# Side-chain replacements in a minibinder against an MmcQ/YjbR family protein

The target was a bacterial MmcQ/YjbR family DNA-binding protein.

Target sequence: MVPRTPKAHPQREAFLAFALTLPEAWEDFPWGESVAKVKKKVFVFFGVELSGALKLCVKLPASGREALELDEAEPAGYGLGKSGWVVIEYGPKEKADPDQVRDWILESYCAVAPKALAAQVE

Starting binder sequence: SLLDKMIETAEDMGGEEAERFKSALEEARRADREEQRRLIEQIKREFPAFYSLFKSGFEKILQ

All structures and binding outcomes below were predicted by computation, and none was measured.

## Trial 1: A49I

Binder Ala49, in helix 4, lay against target Glu74 and Ala76. With isoleucine there, the design far outperformed the start in silico and became the running best. Ile49 kept only the Ala76 contact, but the backbones of binder Leu53 and Ser56 gained hydrogen bonds to target Trp31 and Glu33, respectively. The larger hydrophobic side chain may have seated the helix better.

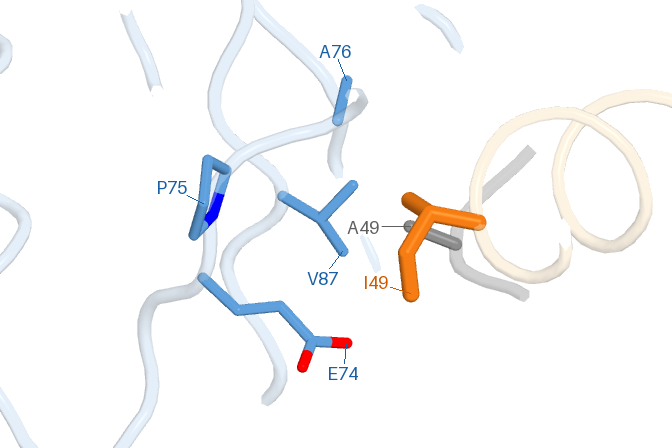
A49I is shown near target Glu74, Ala76 and Val87, with the old side chain gray, the new one orange and target residues blue. Here and below, any dashes link polar atoms that lie close in one sampled model; the discussion ignores those that don't recur across predictions.

## Trial 2: I49L/F54Q

In helix 4, binder Ile49 touched target Ala76, and binder Phe54 touched target Trp31 and Phe45. The pair underperformed the running best by a wide margin in silico. Leu49 reached target Val87 as well as Ala76, while Gln54 lost Phe45. A polar amide may suit those aromatic rings poorly, although this trial could not separate the replacements.

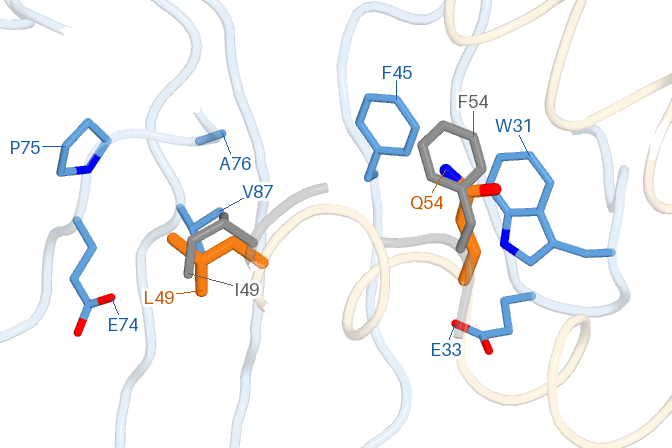
I49L/F54Q is shown with target Trp31, Phe45, Ala76 and Val87.

## Trial 3: L53Y

Binder Leu53 rested on target Phe45 and Cys57, and its backbone hydrogen-bonded to target Trp31. In silico, tyrosine underperformed severely. No reliable binding arrangement emerged, perhaps because the ring was too large for the space against the target's strands.

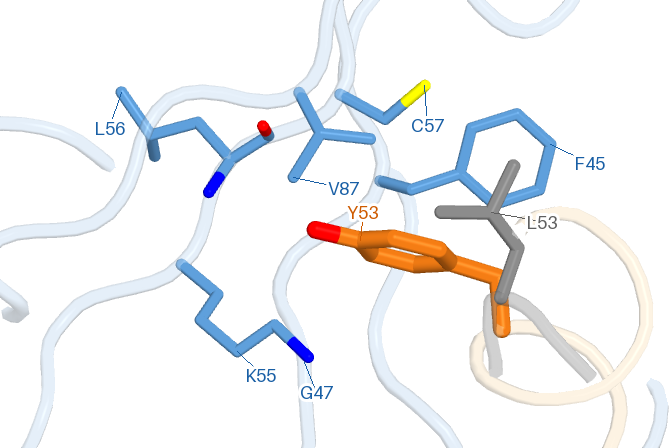
L53Y is shown with target Phe45, Cys57 and Val87.

## Trial 4: I49T

Threonine replaced binder Ile49 beside target Ala76. The variant matched the running best in silico and was not kept. Thr49 preserved the contact, suggesting that a smaller, partly polar branched side chain sufficed here.

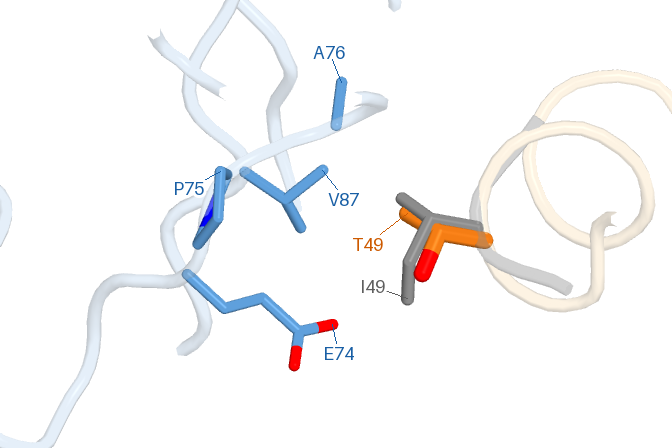
I49T is shown with target Glu74, Ala76 and Val87.

## Trial 5: M6Y

Binder Met6, in helix 1, leaned on target Trp31. Its replacement greatly underperformed in silico. The complex could not be modelled with confidence, possibly because a rigid ring could not fit around the tryptophan as flexible methionine had.

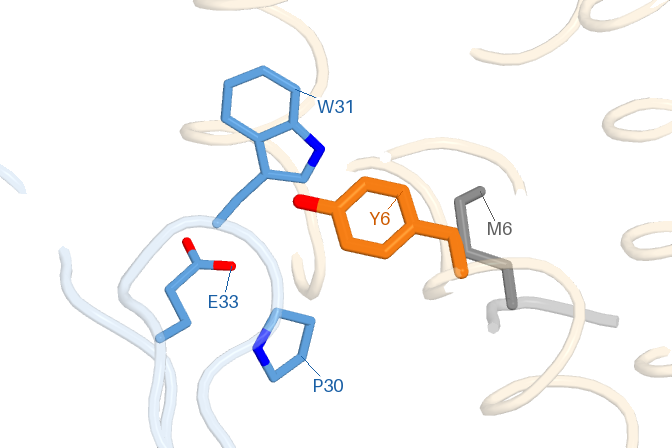
M6Y is shown with target Pro30, Trp31 and Glu33.

## Trial 6: L53V

This replacement shortened binder Leu53, which contacted target Trp31, Phe45 and Cys57. Valine underperformed the running best in silico. It still touched Phe45 and Cys57, but the backbone hydrogen bond to Trp31 disappeared, as did binder Phe54's contact with target Phe45 and binder Ser56's backbone bond to target Glu33. Taken with the tyrosine result, this suggested a site closely fitted to leucine.

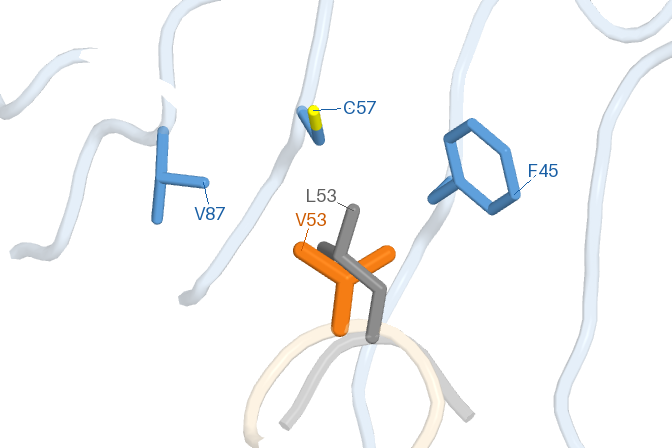
L53V is shown with target Phe45, Cys57 and Val87.

## Trial 7: F54Q

Binder Phe54, against target Trp31 and Phe45, was this time replaced alone. The design underperformed in silico. Gln54 retained only Trp31, and binder Leu53 also lost target Phe45, although it and binder Ile49 gained target Val87. Polarity in this hydrophobic patch was the likely cost. The deficit was smaller than in trial 2, implying that Leu49 had added to that loss.

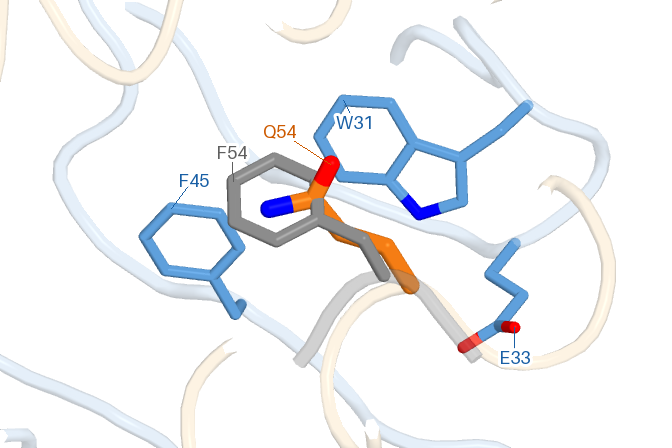
F54Q is shown with target Trp31, Glu33 and Phe45.

## Trial 8: G57D

Binder Gly57, in helix 4, only grazed target Trp31. With aspartate, the design heavily underperformed the running best in silico. No dependable bound structure was obtained. Glycine probably permitted a close approach to the tryptophan that a charged side chain obstructed.

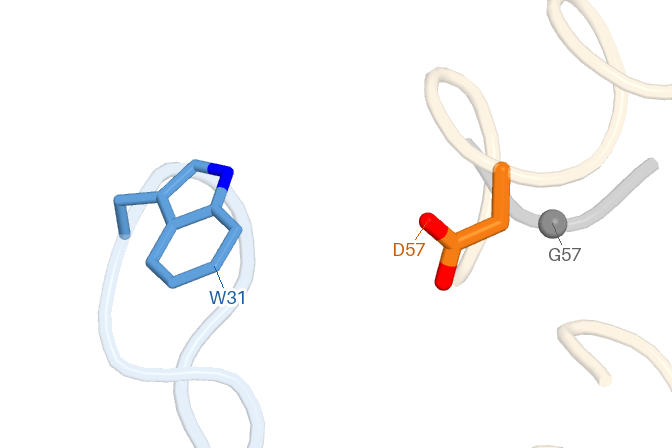
G57D is shown with target Trp31.

## Trial 9: L2I

Binder Leu2, early in helix 1, also lay against target Trp31. Its isomer underperformed in silico. Ile2 hardly reached the ring, and binder Leu53 lost target Phe45. Branching nearer the backbone apparently put the hydrophobic bulk in a less useful place.

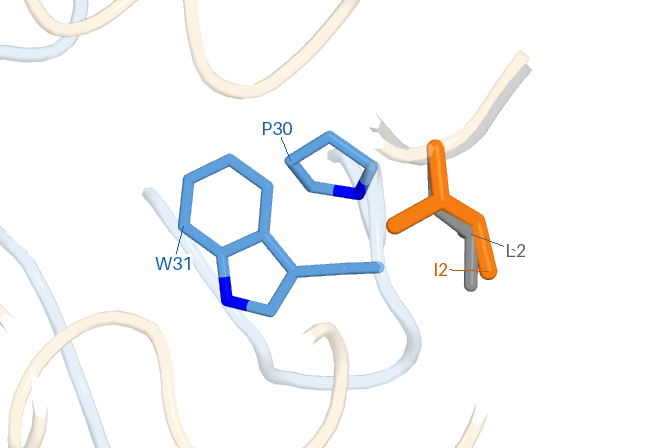
L2I is shown with target Pro30 and Trp31.

## Trial 10: G15A

Binder Gly15, in the loop after helix 1, made no consistent target contact. In silico, the alanine variant underperformed. Ala15 brushed target Ser83 and Trp85, and binder Glu17 gained a hydrogen bond to the backbone of target Gly79. These gains did not explain the result; the loop may have needed glycine's conformational freedom.

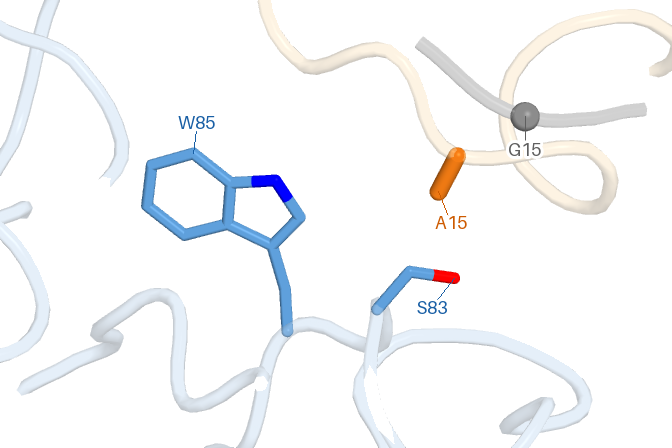
G15A is shown with target Ser83 and Trp85.

## Trial 11: I49A/F50Y

Binder Ile49 sat on target Ala76, while binder Phe50 lightly touched target Ala76 and Gly77. Together the replacements underperformed by a large margin in silico. Ala49 held no stable contact, Tyr50 skimmed target Ser83, and binder Leu53 lost its backbone bond to target Trp31. Reversing trial 1 could have accounted for much of this, leaving the tyrosine's effect unresolved.

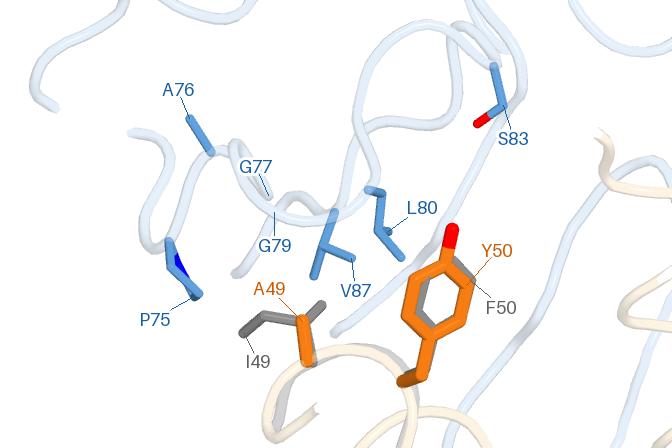
I49A/F50Y is shown with target Ala76, Gly77 and Ser83.

## Trial 12: I49M

Methionine took the place of binder Ile49 against target Ala76. The two designs performed about equally in silico, so isoleucine stayed. Met49 additionally reached target Glu74 and Val87, but the wider contact brought no evident benefit. The position seemed to accept several shapes larger than alanine.

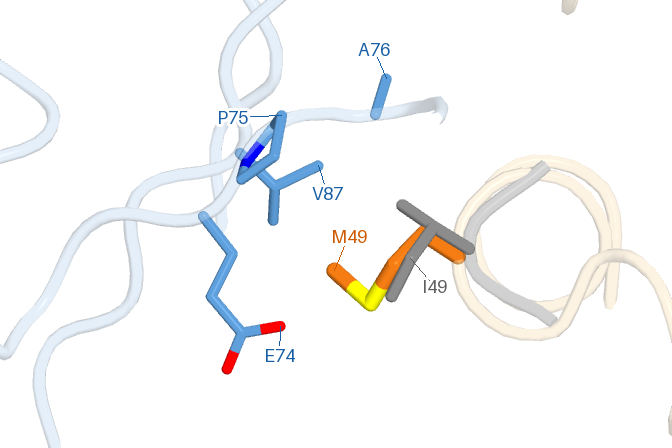
I49M is shown with target Glu74, Ala76 and Val87.

## Trial 13: K44R/F54M

Binder Lys44, in helix 3, had no persistent target contact, whereas binder Phe54 touched target Trp31 and Phe45. This combination outperformed the running best in silico, and both replacements were carried forward. Arg44 likewise made no lasting contact, and Met54 kept only Trp31. Because Gln54 had the same contacts, methionine's nonpolar character may have mattered, but neither replacement was tested alone.

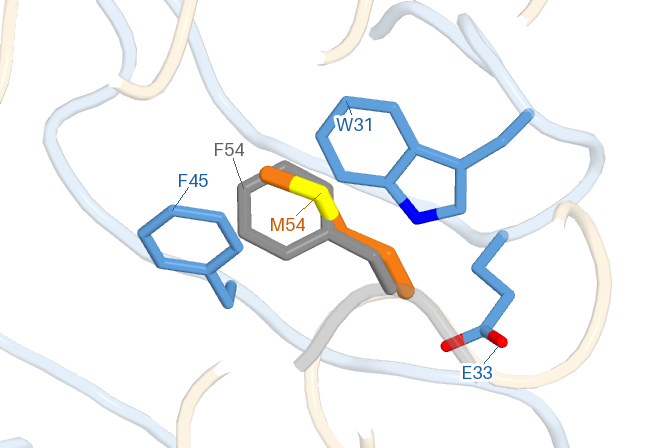
F54M is shown with target Trp31, Glu33 and Phe45.

## Trial 14: S52E

Binder Ser52, in helix 4, made only marginal contact with target Glu33 and Lys55 in the running best. Glutamate underperformed in silico. Its contacts were equally faint, with no salt bridge to the lysine. The longer side chain may have added charge near target Glu33 without finding a partner.

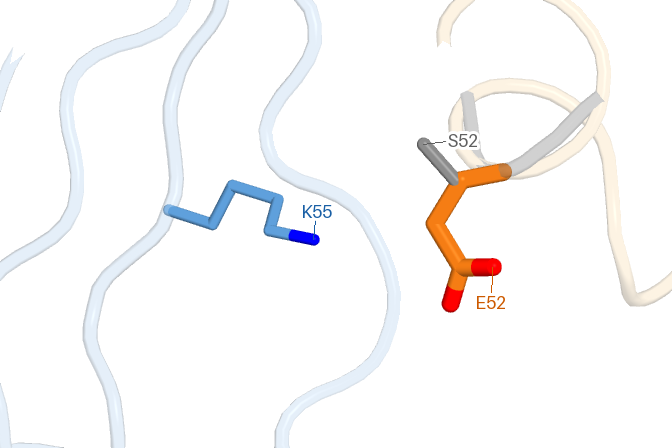
S52E is shown with target Lys55.

## Trial 15: S52K/S56Y

Binder Ser52 lay near target Glu33 and Lys55, and binder Ser56 hydrogen-bonded to Glu33 through both backbone and side chain. The double replacement underperformed in silico. Lys52 just brushed target Lys55, while Tyr56 gained target Val48 but lost the side-chain hydrogen bond. Either that loss or the meeting of like charges could have been responsible.

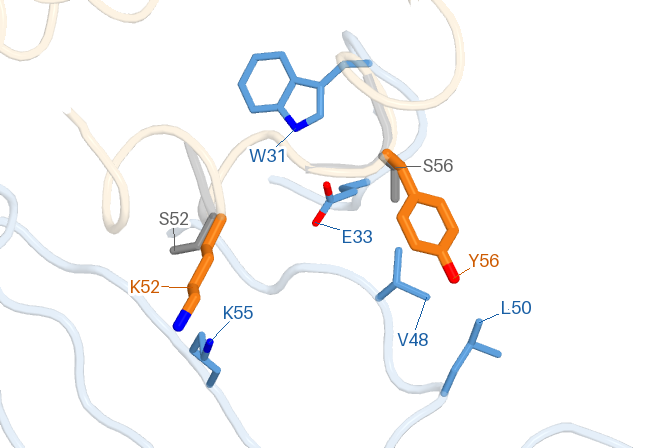
S52K/S56Y is shown with target Trp31, Glu33, Val48 and Lys55.

## Trial 16: E17A

Binder Glu17, in helix 2, lay against target Gly77 and Tyr78. Alanine outperformed it in silico, giving a new running best. Ala17 kept both contacts, binder Glu16 and Arg20 joined it on Tyr78, and binder Ile49 regained target Glu74. Removing a long, charged side chain probably let the target loop settle closer to the helix.

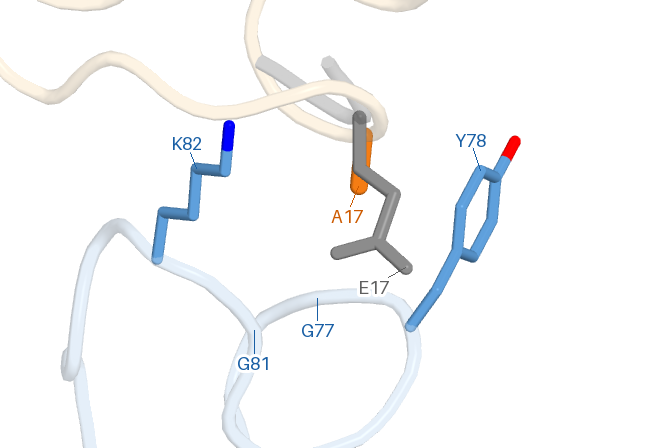
E17A is shown with target Gly77 and Tyr78.

## Trial 17: D12R/M13V

In helix 1, binder Asp12 touched target Lys41, and binder Met13 contacted target Phe45 and Trp85, with a backbone hydrogen bond to the latter. In silico, the variant markedly underperformed the running best. Arg12 came close to the like-charged target Lys40, Val13 lost the hydrogen bond, and binder Glu16, Ala17 and Arg20 all left target Tyr78. Repulsion and the shorter side chain were both plausible causes.

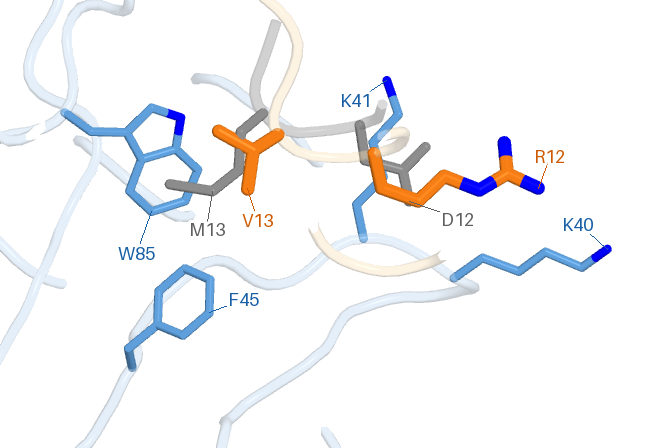
D12R/M13V is shown with target Lys40, Lys41, Phe45 and Trp85.

## Trial 18: A17V

Valine was substituted for binder Ala17 against target Gly77 and Tyr78. The resulting design underperformed in silico. Val17 maintained those contacts, but binder Glu16 and Arg20 lost Tyr78. Like glutamate, valine appeared to hold the loop away, pointing to size as the constraint.

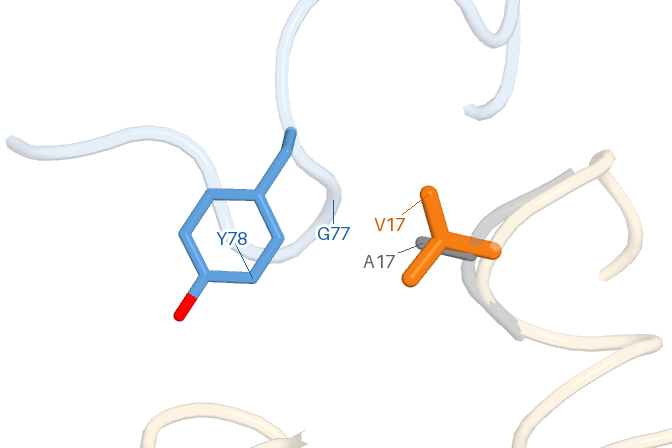
A17V is shown with target Gly77 and Tyr78.

## Trial 19: S52I

In the running best, binder Ser52 now hydrogen-bonded to target Lys55. Isoleucine underperformed serine in silico. Ile52 only skimmed target Glu33 and Lys55, binder Glu16 lost target Tyr78, and the backbone hydrogen bond between binder Gly57 and target Trp31 disappeared. Along with the glutamate and lysine variants, this suggested a preference for a small polar residue.

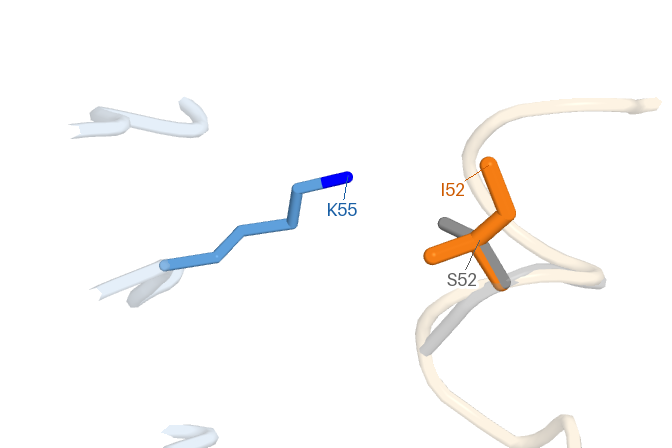
S52I is shown with target Lys55.

## The best design

The best design came from trial 16 and carried E17A/K44R/A49I/F54M. It far outperformed the start in silico, and its interface was predicted with confidence.

Final binder sequence: SLLDKMIETAEDMGGEAAERFKSALEEARRADREEQRRLIEQIRREFPIFYSLMKSGFEKILQ

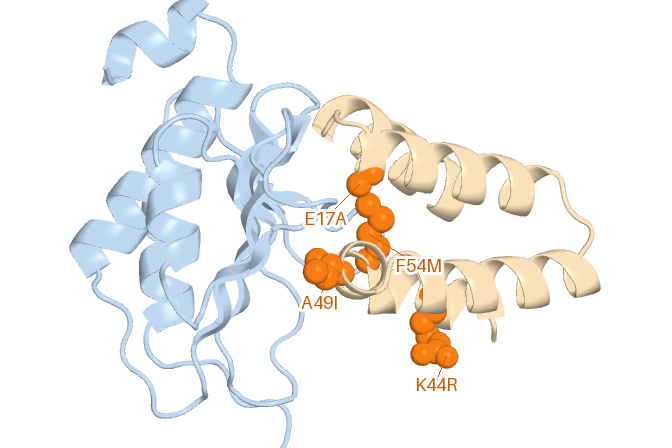
The final complex is shown with the target pale blue, the binder pale orange and side chains that differ from the start as orange spheres.

## What the predictions favor

The predictions favored a closely fitted hydrophobic surface around target Trp31 and Phe45. Binder Leu2, Met6, Thr9 and Met54 covered Trp31, with Gly57 allowing a backbone hydrogen bond to it. Binder Leu53 lay on target Phe45 and Cys57, and binder Met13 bridged target Phe45 and Trp85. Tyrosine at binder position 6 or 53, aspartate at 57, glutamine at 54 and β-branched residues at 2 or 53 were disfavored.

Along the target stretch from Glu74 to Tyr78, binder position 49 did best with isoleucine, threonine or methionine rather than alanine. Position 17 favored alanine over larger residues, and the preceding loop favored glycine at 15.

At the polar edge, the models favored small hydrogen-bonding residues, with binder Ser52 facing target Lys55 and binder Ser56 facing target Glu33. They also supported keeping binder Asp12 and avoiding positive charge near target Lys40 and Lys41, although the evidence for positions 12, 13 and 56 came only from paired replacements.